Engineer: The target is a Rieske domain-containing protein from Candidatus Marsarchaeota.

Target sequence: MCTFVRVCSIDELEVDSPFHFERDGRHYIIVRKPYGVFALDGICTHEYAELWRGFVTDDVVTCPLHLSQFNIRTGEVVTPPAEQPLRVYSVEIRGGEVWADLG

Starting nanobody, numbered sequentially along the chain: DVQLVESGGGSVQAGGSLRLSCAASGKSLSDFLVGWFRQAPGKEREGVAAGSSLLGFTYYADSVKGRFTVSLDNAENTVYLQMNSLKPEDTALYYCAAGSDFGASTVRAGSYNYWGQGTQVTVSS

Analyst: All structures and outcomes here are computed predictions, untested by experiment.

Engineer: Would D101N, in CDR3, strengthen how the binder grips the target?

Analyst: No, the predicted grip is far weaker. The binder's D101 rests against target S90 and hydrogen-bonds to the backbone of target V91, whereas the variant has no reliable placement. Asparagine is similar in size and can still form hydrogen bonds, but it lacks the charge. Without a trustworthy pose, the reason for so large a loss is unclear.

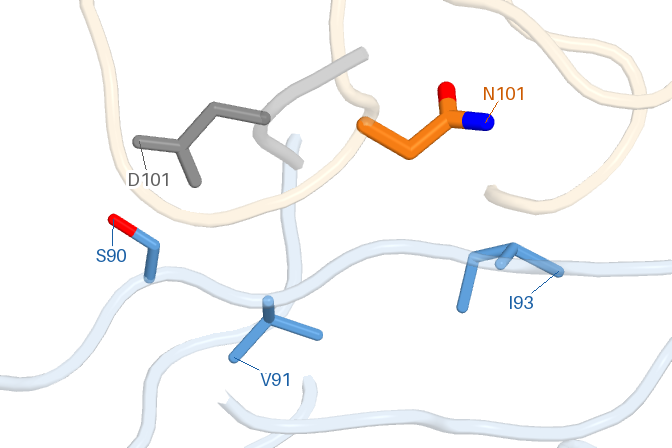
D101N overlaid on the earlier pose near target S90, V91 and I93, with the old side chain gray, the new one orange and target residues blue. Only one of the repeated predictions is pictured each time, with dashes for its possible hydrogen bonds; the description keeps to bonds found in a majority of the models.

Engineer: Does L29I, in CDR1, compromise recognition of the target?

Analyst: No, predicted recognition improves, and L29I enters the parent sequence, the best design so far. Neither residue keeps a steady contact with the target, so contacts don't explain the gain. Isoleucine branches closer to the backbone, which might help set the shape of CDR1.

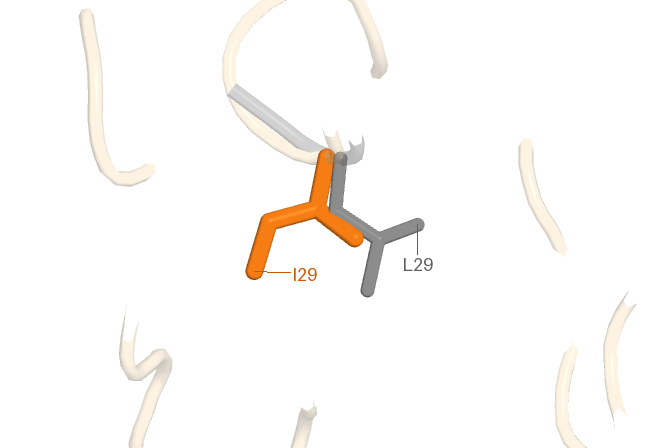
L29I, with no target residue near enough to be drawn.

Engineer: True or false: with L55G in CDR2, the binder no longer binds the target as well as the parent sequence.

Analyst: True, it is predicted to bind far less well. L55 lies against target Y35 and G36, where a loop runs into a strand, and with glycine no dependable pose emerges. Removing the side chain probably costs that packing and may also make CDR2 more flexible.

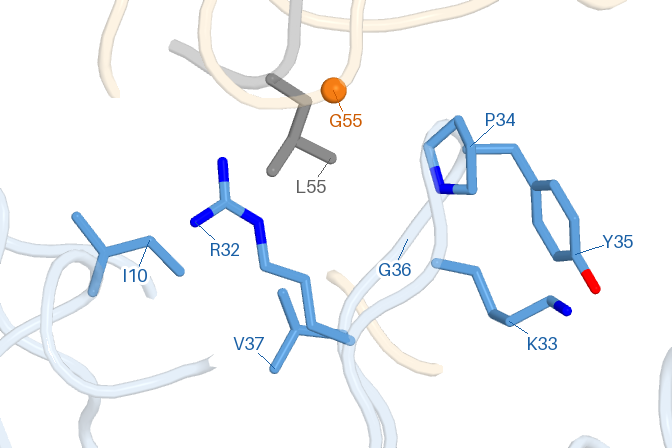
L55G beside target I10 and the stretch from R32 to V37.

Engineer: Would the F102W variant, in CDR3, bind better or worse than the parent sequence?

Analyst: Far worse, by prediction. F102 makes backbone-to-backbone hydrogen bonds with target strand residues V37 and V91, and nestles against V37 and I93. Tryptophan keeps those bonds, but its packing moves off V37 to target V91, E92 and I93. The binder's D101 also loses its hydrogen bond to V91. The larger ring seems to fit this hydrophobic patch poorly.

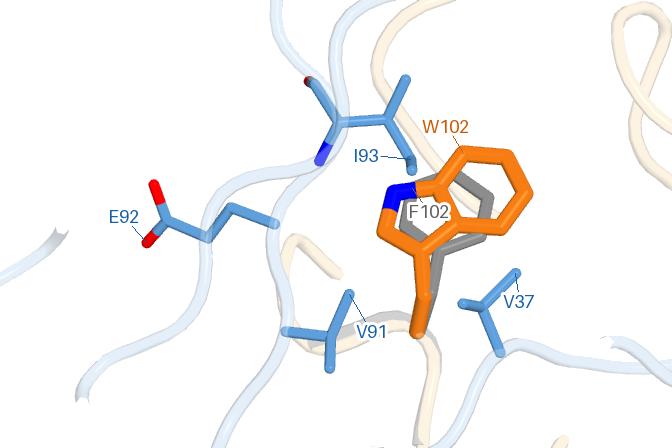
F102W with target V37, V91, E92 and I93.

Engineer: Would D31P, in CDR1, strengthen the binder's grip?

Analyst: No, it greatly weakens the modelled grip. D31 touches target I93 and R94 at the end of a strand and hydrogen-bonds to the backbone of G95 just beyond. The proline variant cannot be placed with confidence. Proline's side chain offers no hydrogen bond and its ring constrains the backbone, so either effect could be responsible.

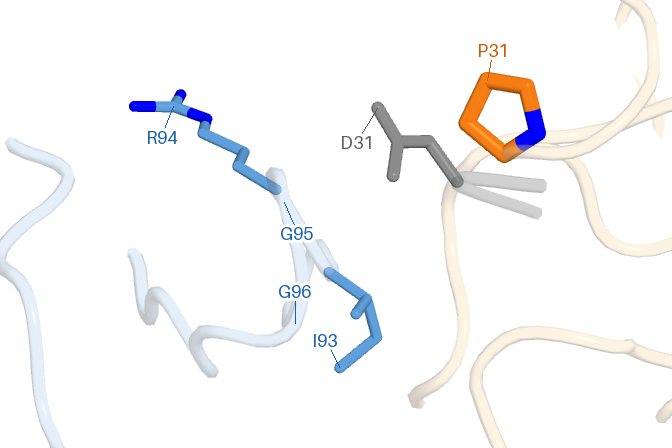
D31P near target I93, R94, G95 and G96.

Engineer: Does G99L, in CDR3, compromise recognition?

Analyst: No, computed recognition improves, so the parent sequence now carries L29I/G99L. Position 99 has no consistent contact with the target before or after, which suggests an indirect benefit. Leucine allows fewer backbone conformations than glycine and may steady the binder's neighboring residues 100 to 103, which do meet the target.

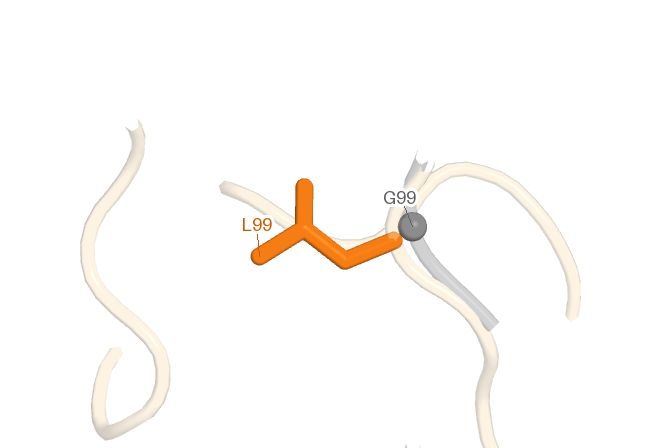
G99L, with no target residue within drawing range.

Engineer: True or false: with F102W on this updated parent sequence, the binder no longer binds as well.

Analyst: True, it is expected to bind less well, though the drop is smaller than before. Both backbone bonds to target V37 and V91 survive. This time tryptophan retains phenylalanine's packing against V37 and I93 while adding V91 and E92. No lost contact explains the decline, but the extra bulk may be awkward here even though it touches more of the target.

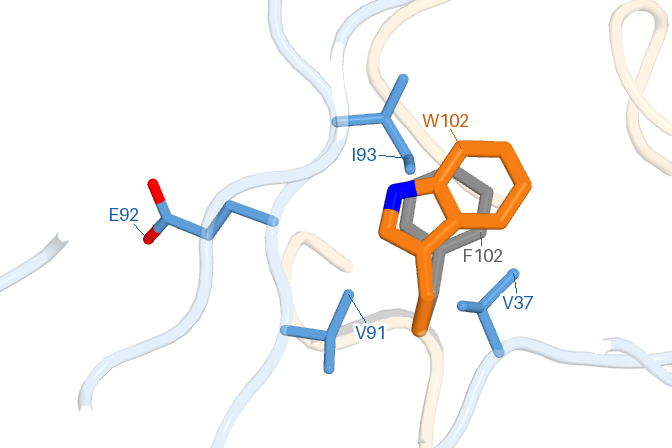
F102W among target V37, V91, E92 and I93.

Engineer: Would the D101N variant now bind better or worse than the parent sequence?

Analyst: Neither; the prediction is about the same, and D101 stays. Asparagine reproduces both the contact with target S90 and the hydrogen bond to the V91 backbone, so the charge appears dispensable here. Since this replacement's earlier trial, the binder has gained L29I/G99L. Together they seem to make it more tolerant, although neither can be singled out.

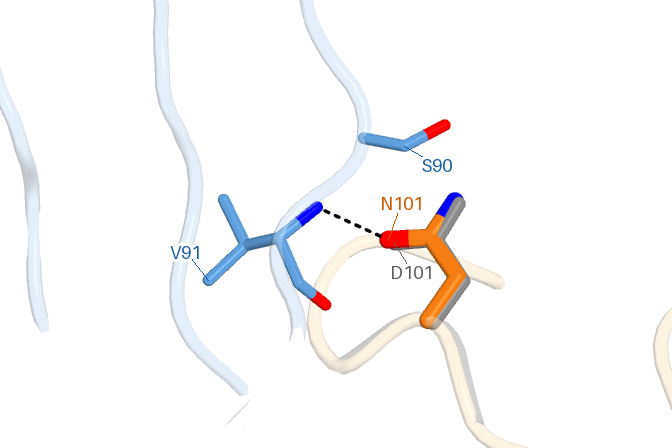
D101N next to target S90 and V91.

Engineer: Would F102L strengthen the hold on the target?

Analyst: No, the predicted hold is much weaker. Phenylalanine sits against target V37 and I93 while its backbone pairs with V37 and V91, but leucine yields no convincing pose. Leucine is also hydrophobic, yet smaller and without a flat ring. Taken with the tryptophan trials, this suggests that the site selects for size and shape.

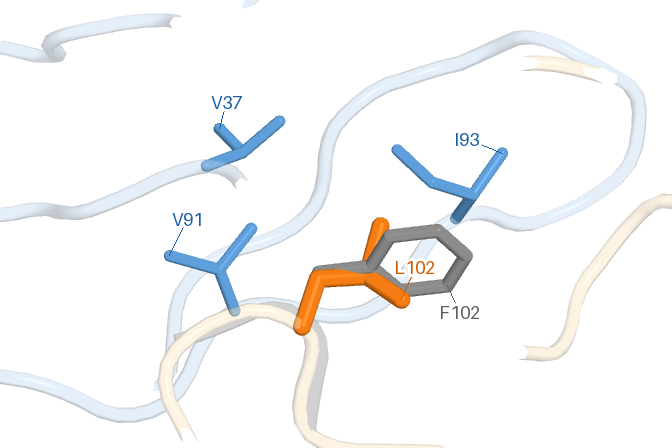
F102L with target V37, V91 and I93.

Engineer: Does L55D, in CDR2, compromise recognition of the target?

Analyst: Yes, modelled recognition is compromised. In the parent sequence, L55 leans on target G36. Aspartate instead touches target P34 and forms a salt bridge with R32, while the binder's L54 loses its contact with target I93. An exposed salt bridge competes with water, and this one apparently doesn't repay the lost packing.

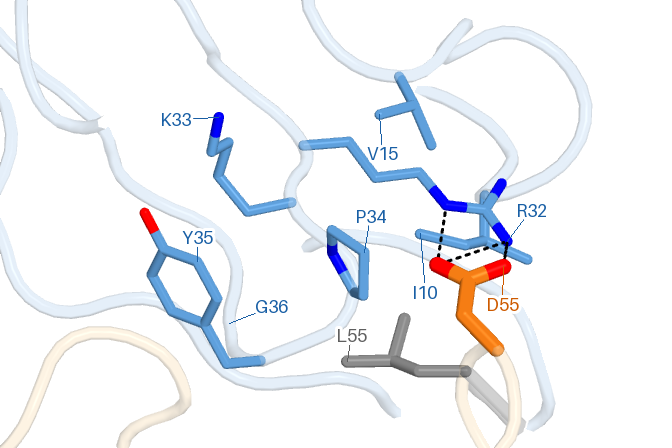
L55D with nearby target residues, including R32, P34, Y35 and G36.

Engineer: True or false: with S52N in CDR2, the binder no longer binds as well as the parent sequence.

Analyst: False; it is predicted to bind about as well, and S52 is retained. Neither residue steadily touches the target, but the neighbors rearrange. The binder's L54 gains a hydrogen bond from its backbone to target R32, and L55 gains contacts with target R32 and V37. Meanwhile L54 leaves target I10 and I93, and the binder's F57 leaves target Y35. These gains and losses may roughly cancel.

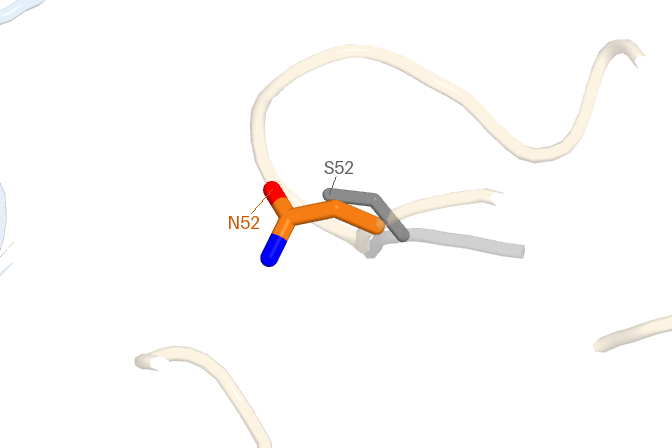
S52N, with no target residue close enough to show.

Engineer: Would the S100E variant, in CDR3, bind better or worse than the parent sequence?

Analyst: Much worse in the prediction. The small, neutral S100 sits against target E92, and the glutamate variant has no well-defined position on the target. A likely cause is repulsion between the two negative side chains, though glutamate's extra length could also crowd the site.

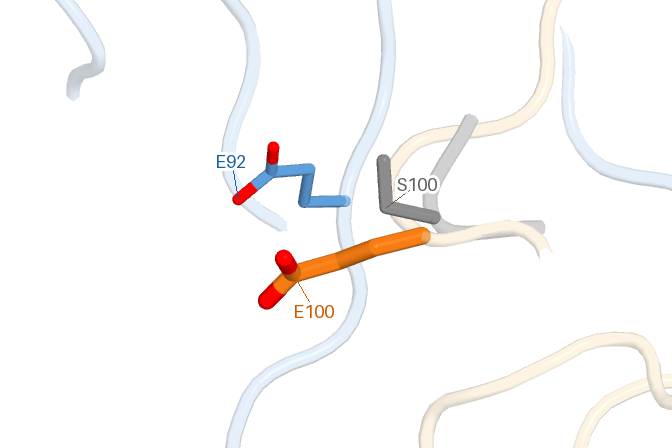
S100E overlaid on the earlier pose beside target E92.

Engineer: Would G103K, in CDR3, strengthen how the binder grips?

Analyst: No, it sharply weakens the computed grip. G103 makes a backbone-to-backbone hydrogen bond with target V37. Lysine preserves it and adds contacts with target F38, Y89 and S90, so the contacts alone don't account for the loss. Fitting a long, charged side chain so close to the target may strain the loop or strip water from the charge.

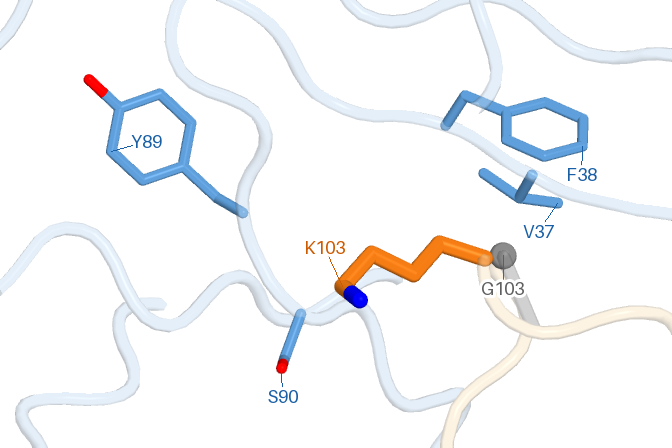
G103K with target V37, F38, Y89 and S90.

Engineer: Does G56D, in CDR2, compromise recognition?

Analyst: No, predicted recognition is essentially unaffected, and the parent sequence keeps G56. Although this position lies between the binder's contacting residues L55 and F57, neither glycine nor aspartate makes lasting contact with the target. The added charge can presumably stay in water.

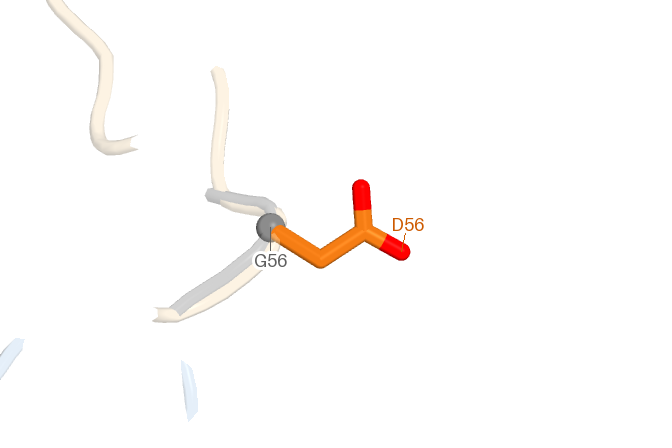
G56D, with no target residue near enough to appear.

Engineer: True or false: with G103S, the binder no longer binds as well as the parent sequence.

Analyst: False; its expected binding is about equal, so the replacement isn't carried forward. Serine keeps the backbone bond to target V37 and adds a contact with F38, while the binder's D31 stops touching target I93. Compared with lysine, this suggests room for a small, neutral side chain, with no clear benefit over glycine.

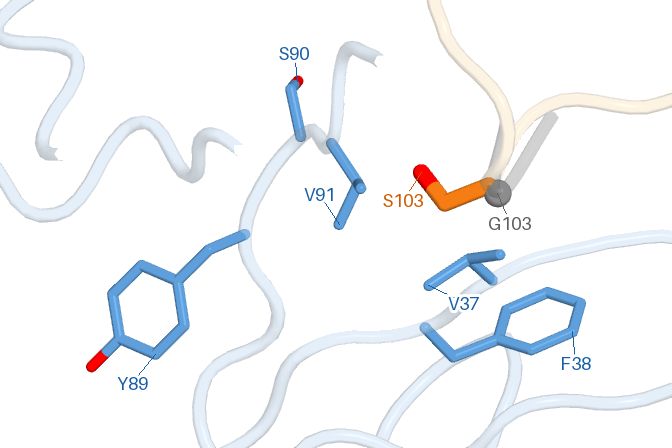
G103S near target V37, F38, Y89, S90 and V91.

Engineer: Would the L54F variant, in CDR2, bind better or worse than the parent sequence?

Analyst: Far worse, as modelled. L54 spans two hydrophobic target residues, I10 in a helix and I93 in a strand. Phenylalanine keeps I93 but gives up I10, lying against target G95 and G96 instead. Its rigid ring probably cannot settle between the two isoleucines as leucine does.

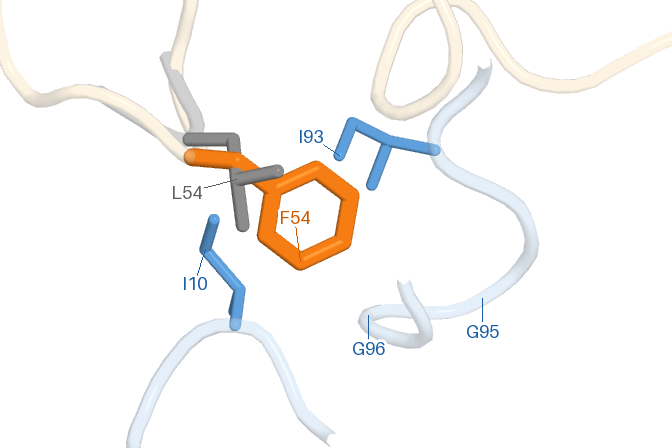
L54F with target I10, I93, G95 and G96.

Engineer: Would L33R, in the binder's CDR1, strengthen its grip?

Analyst: No, the grip is predicted to be far weaker. L33 only grazes target Y35, yet with arginine the binder has no reliable pose. Such a light contact explains little. A long, charged side chain may be hard to accommodate here, or it may disturb the binder's own loop packing.

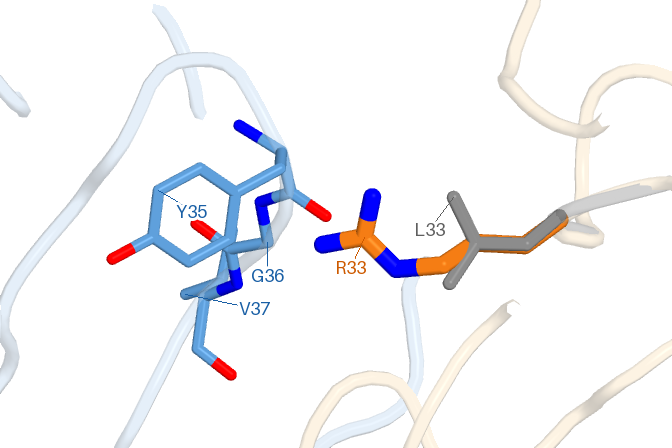
L33R overlaid on the earlier pose near target Y35, G36 and V37.

Engineer: Does L33F compromise recognition of the target?

Analyst: No, predicted recognition improves, and L33F joins the parent sequence. Where leucine brushes target Y35, phenylalanine brushes both Y35 and G36. These contacts remain faint, so the explanation is tentative. An uncharged aromatic ring may fill space at the edge of the interface or support nearby binder loops in a way that arginine cannot.

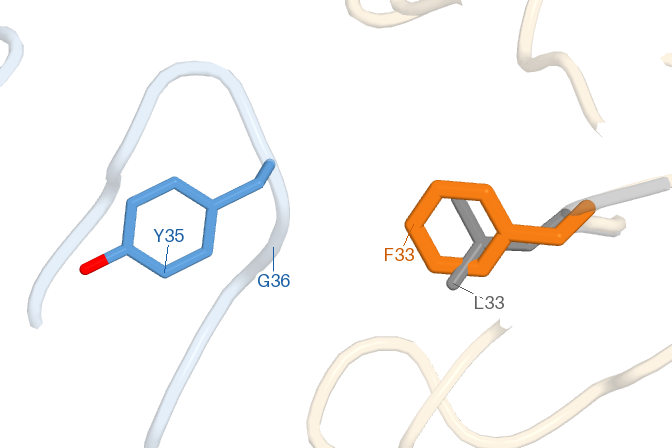
L33F beside target Y35 and G36.

Engineer: True or false: with D101N added to L29I/L33F/G99L, the binder no longer binds as well.

Analyst: False; computed binding is about the same, and D101 remains. Aspartate now hydrogen-bonds to target S90, as well as resting against it and bonding to the V91 backbone. Asparagine loses the S90 hydrogen bond but keeps the other interactions, which suggests that the extra bond contributes little.

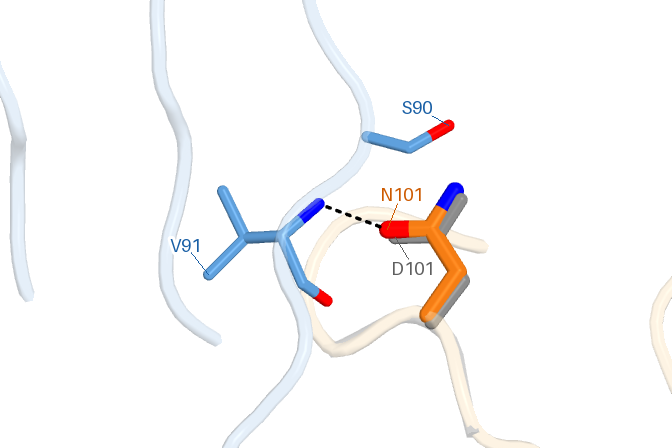
D101N with target S90 and V91.

Engineer: Which design comes out best overall?

Analyst: The one carrying L29I/L33F/G99L. It is predicted to bind far better than the starting nanobody, and its interface is modelled with confidence.

Final sequence: DVQLVESGGGSVQAGGSLRLSCAASGKSISDFFVGWFRQAPGKEREGVAAGSSLLGFTYYADSVKGRFTVSLDNAENTVYLQMNSLKPEDTALYYCAALSDFGASTVRAGSYNYWGQGTQVTVSS

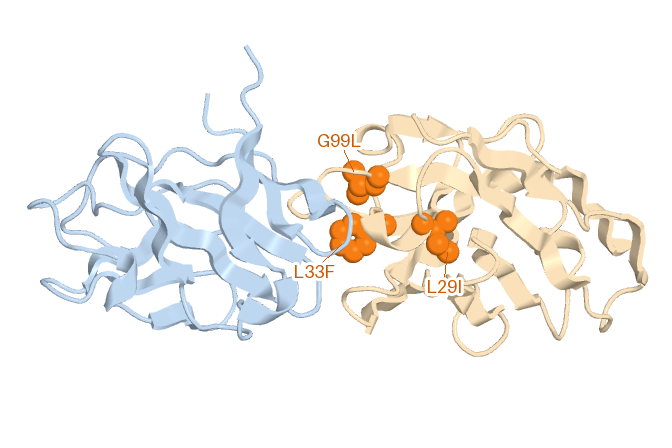
The whole final complex, with the target pale blue, the binder pale orange and the L29I/L33F/G99L side chains as orange spheres.

Engineer: What does this target want from a binder?

Analyst: The predictions favor a CDR3 that pairs its backbone with target V37 and V91 through binder positions 102 and 103. Phenylalanine suits 102 better than either tryptophan or leucine, and 103 should stay small, as glycine or serine. Serine works at 100, beside target E92. Position 101 hydrogen-bonds to the target's V91 backbone, with aspartate the safer choice and asparagine tolerated once L29I/G99L is present.

Around that core, they favor L54 spanning target I10 and I93, L55 against target G36, and D31 bonding to the backbone of target G95. The binder's F57 rests on target Y35, though no trial replaces it. The predicted gains come from hydrophobic residues with little or no target contact, I29, F33 and L99, which probably support the existing interface.

On the binder, the predictions argue against glutamate at 100, lysine at 103, arginine at 33, proline at 31, phenylalanine at 54, and glycine or aspartate at 55. Added contacts, even a salt bridge, do not guarantee better predicted binding, so the favored approach is to preserve the well-fitting core and refine the residues around it.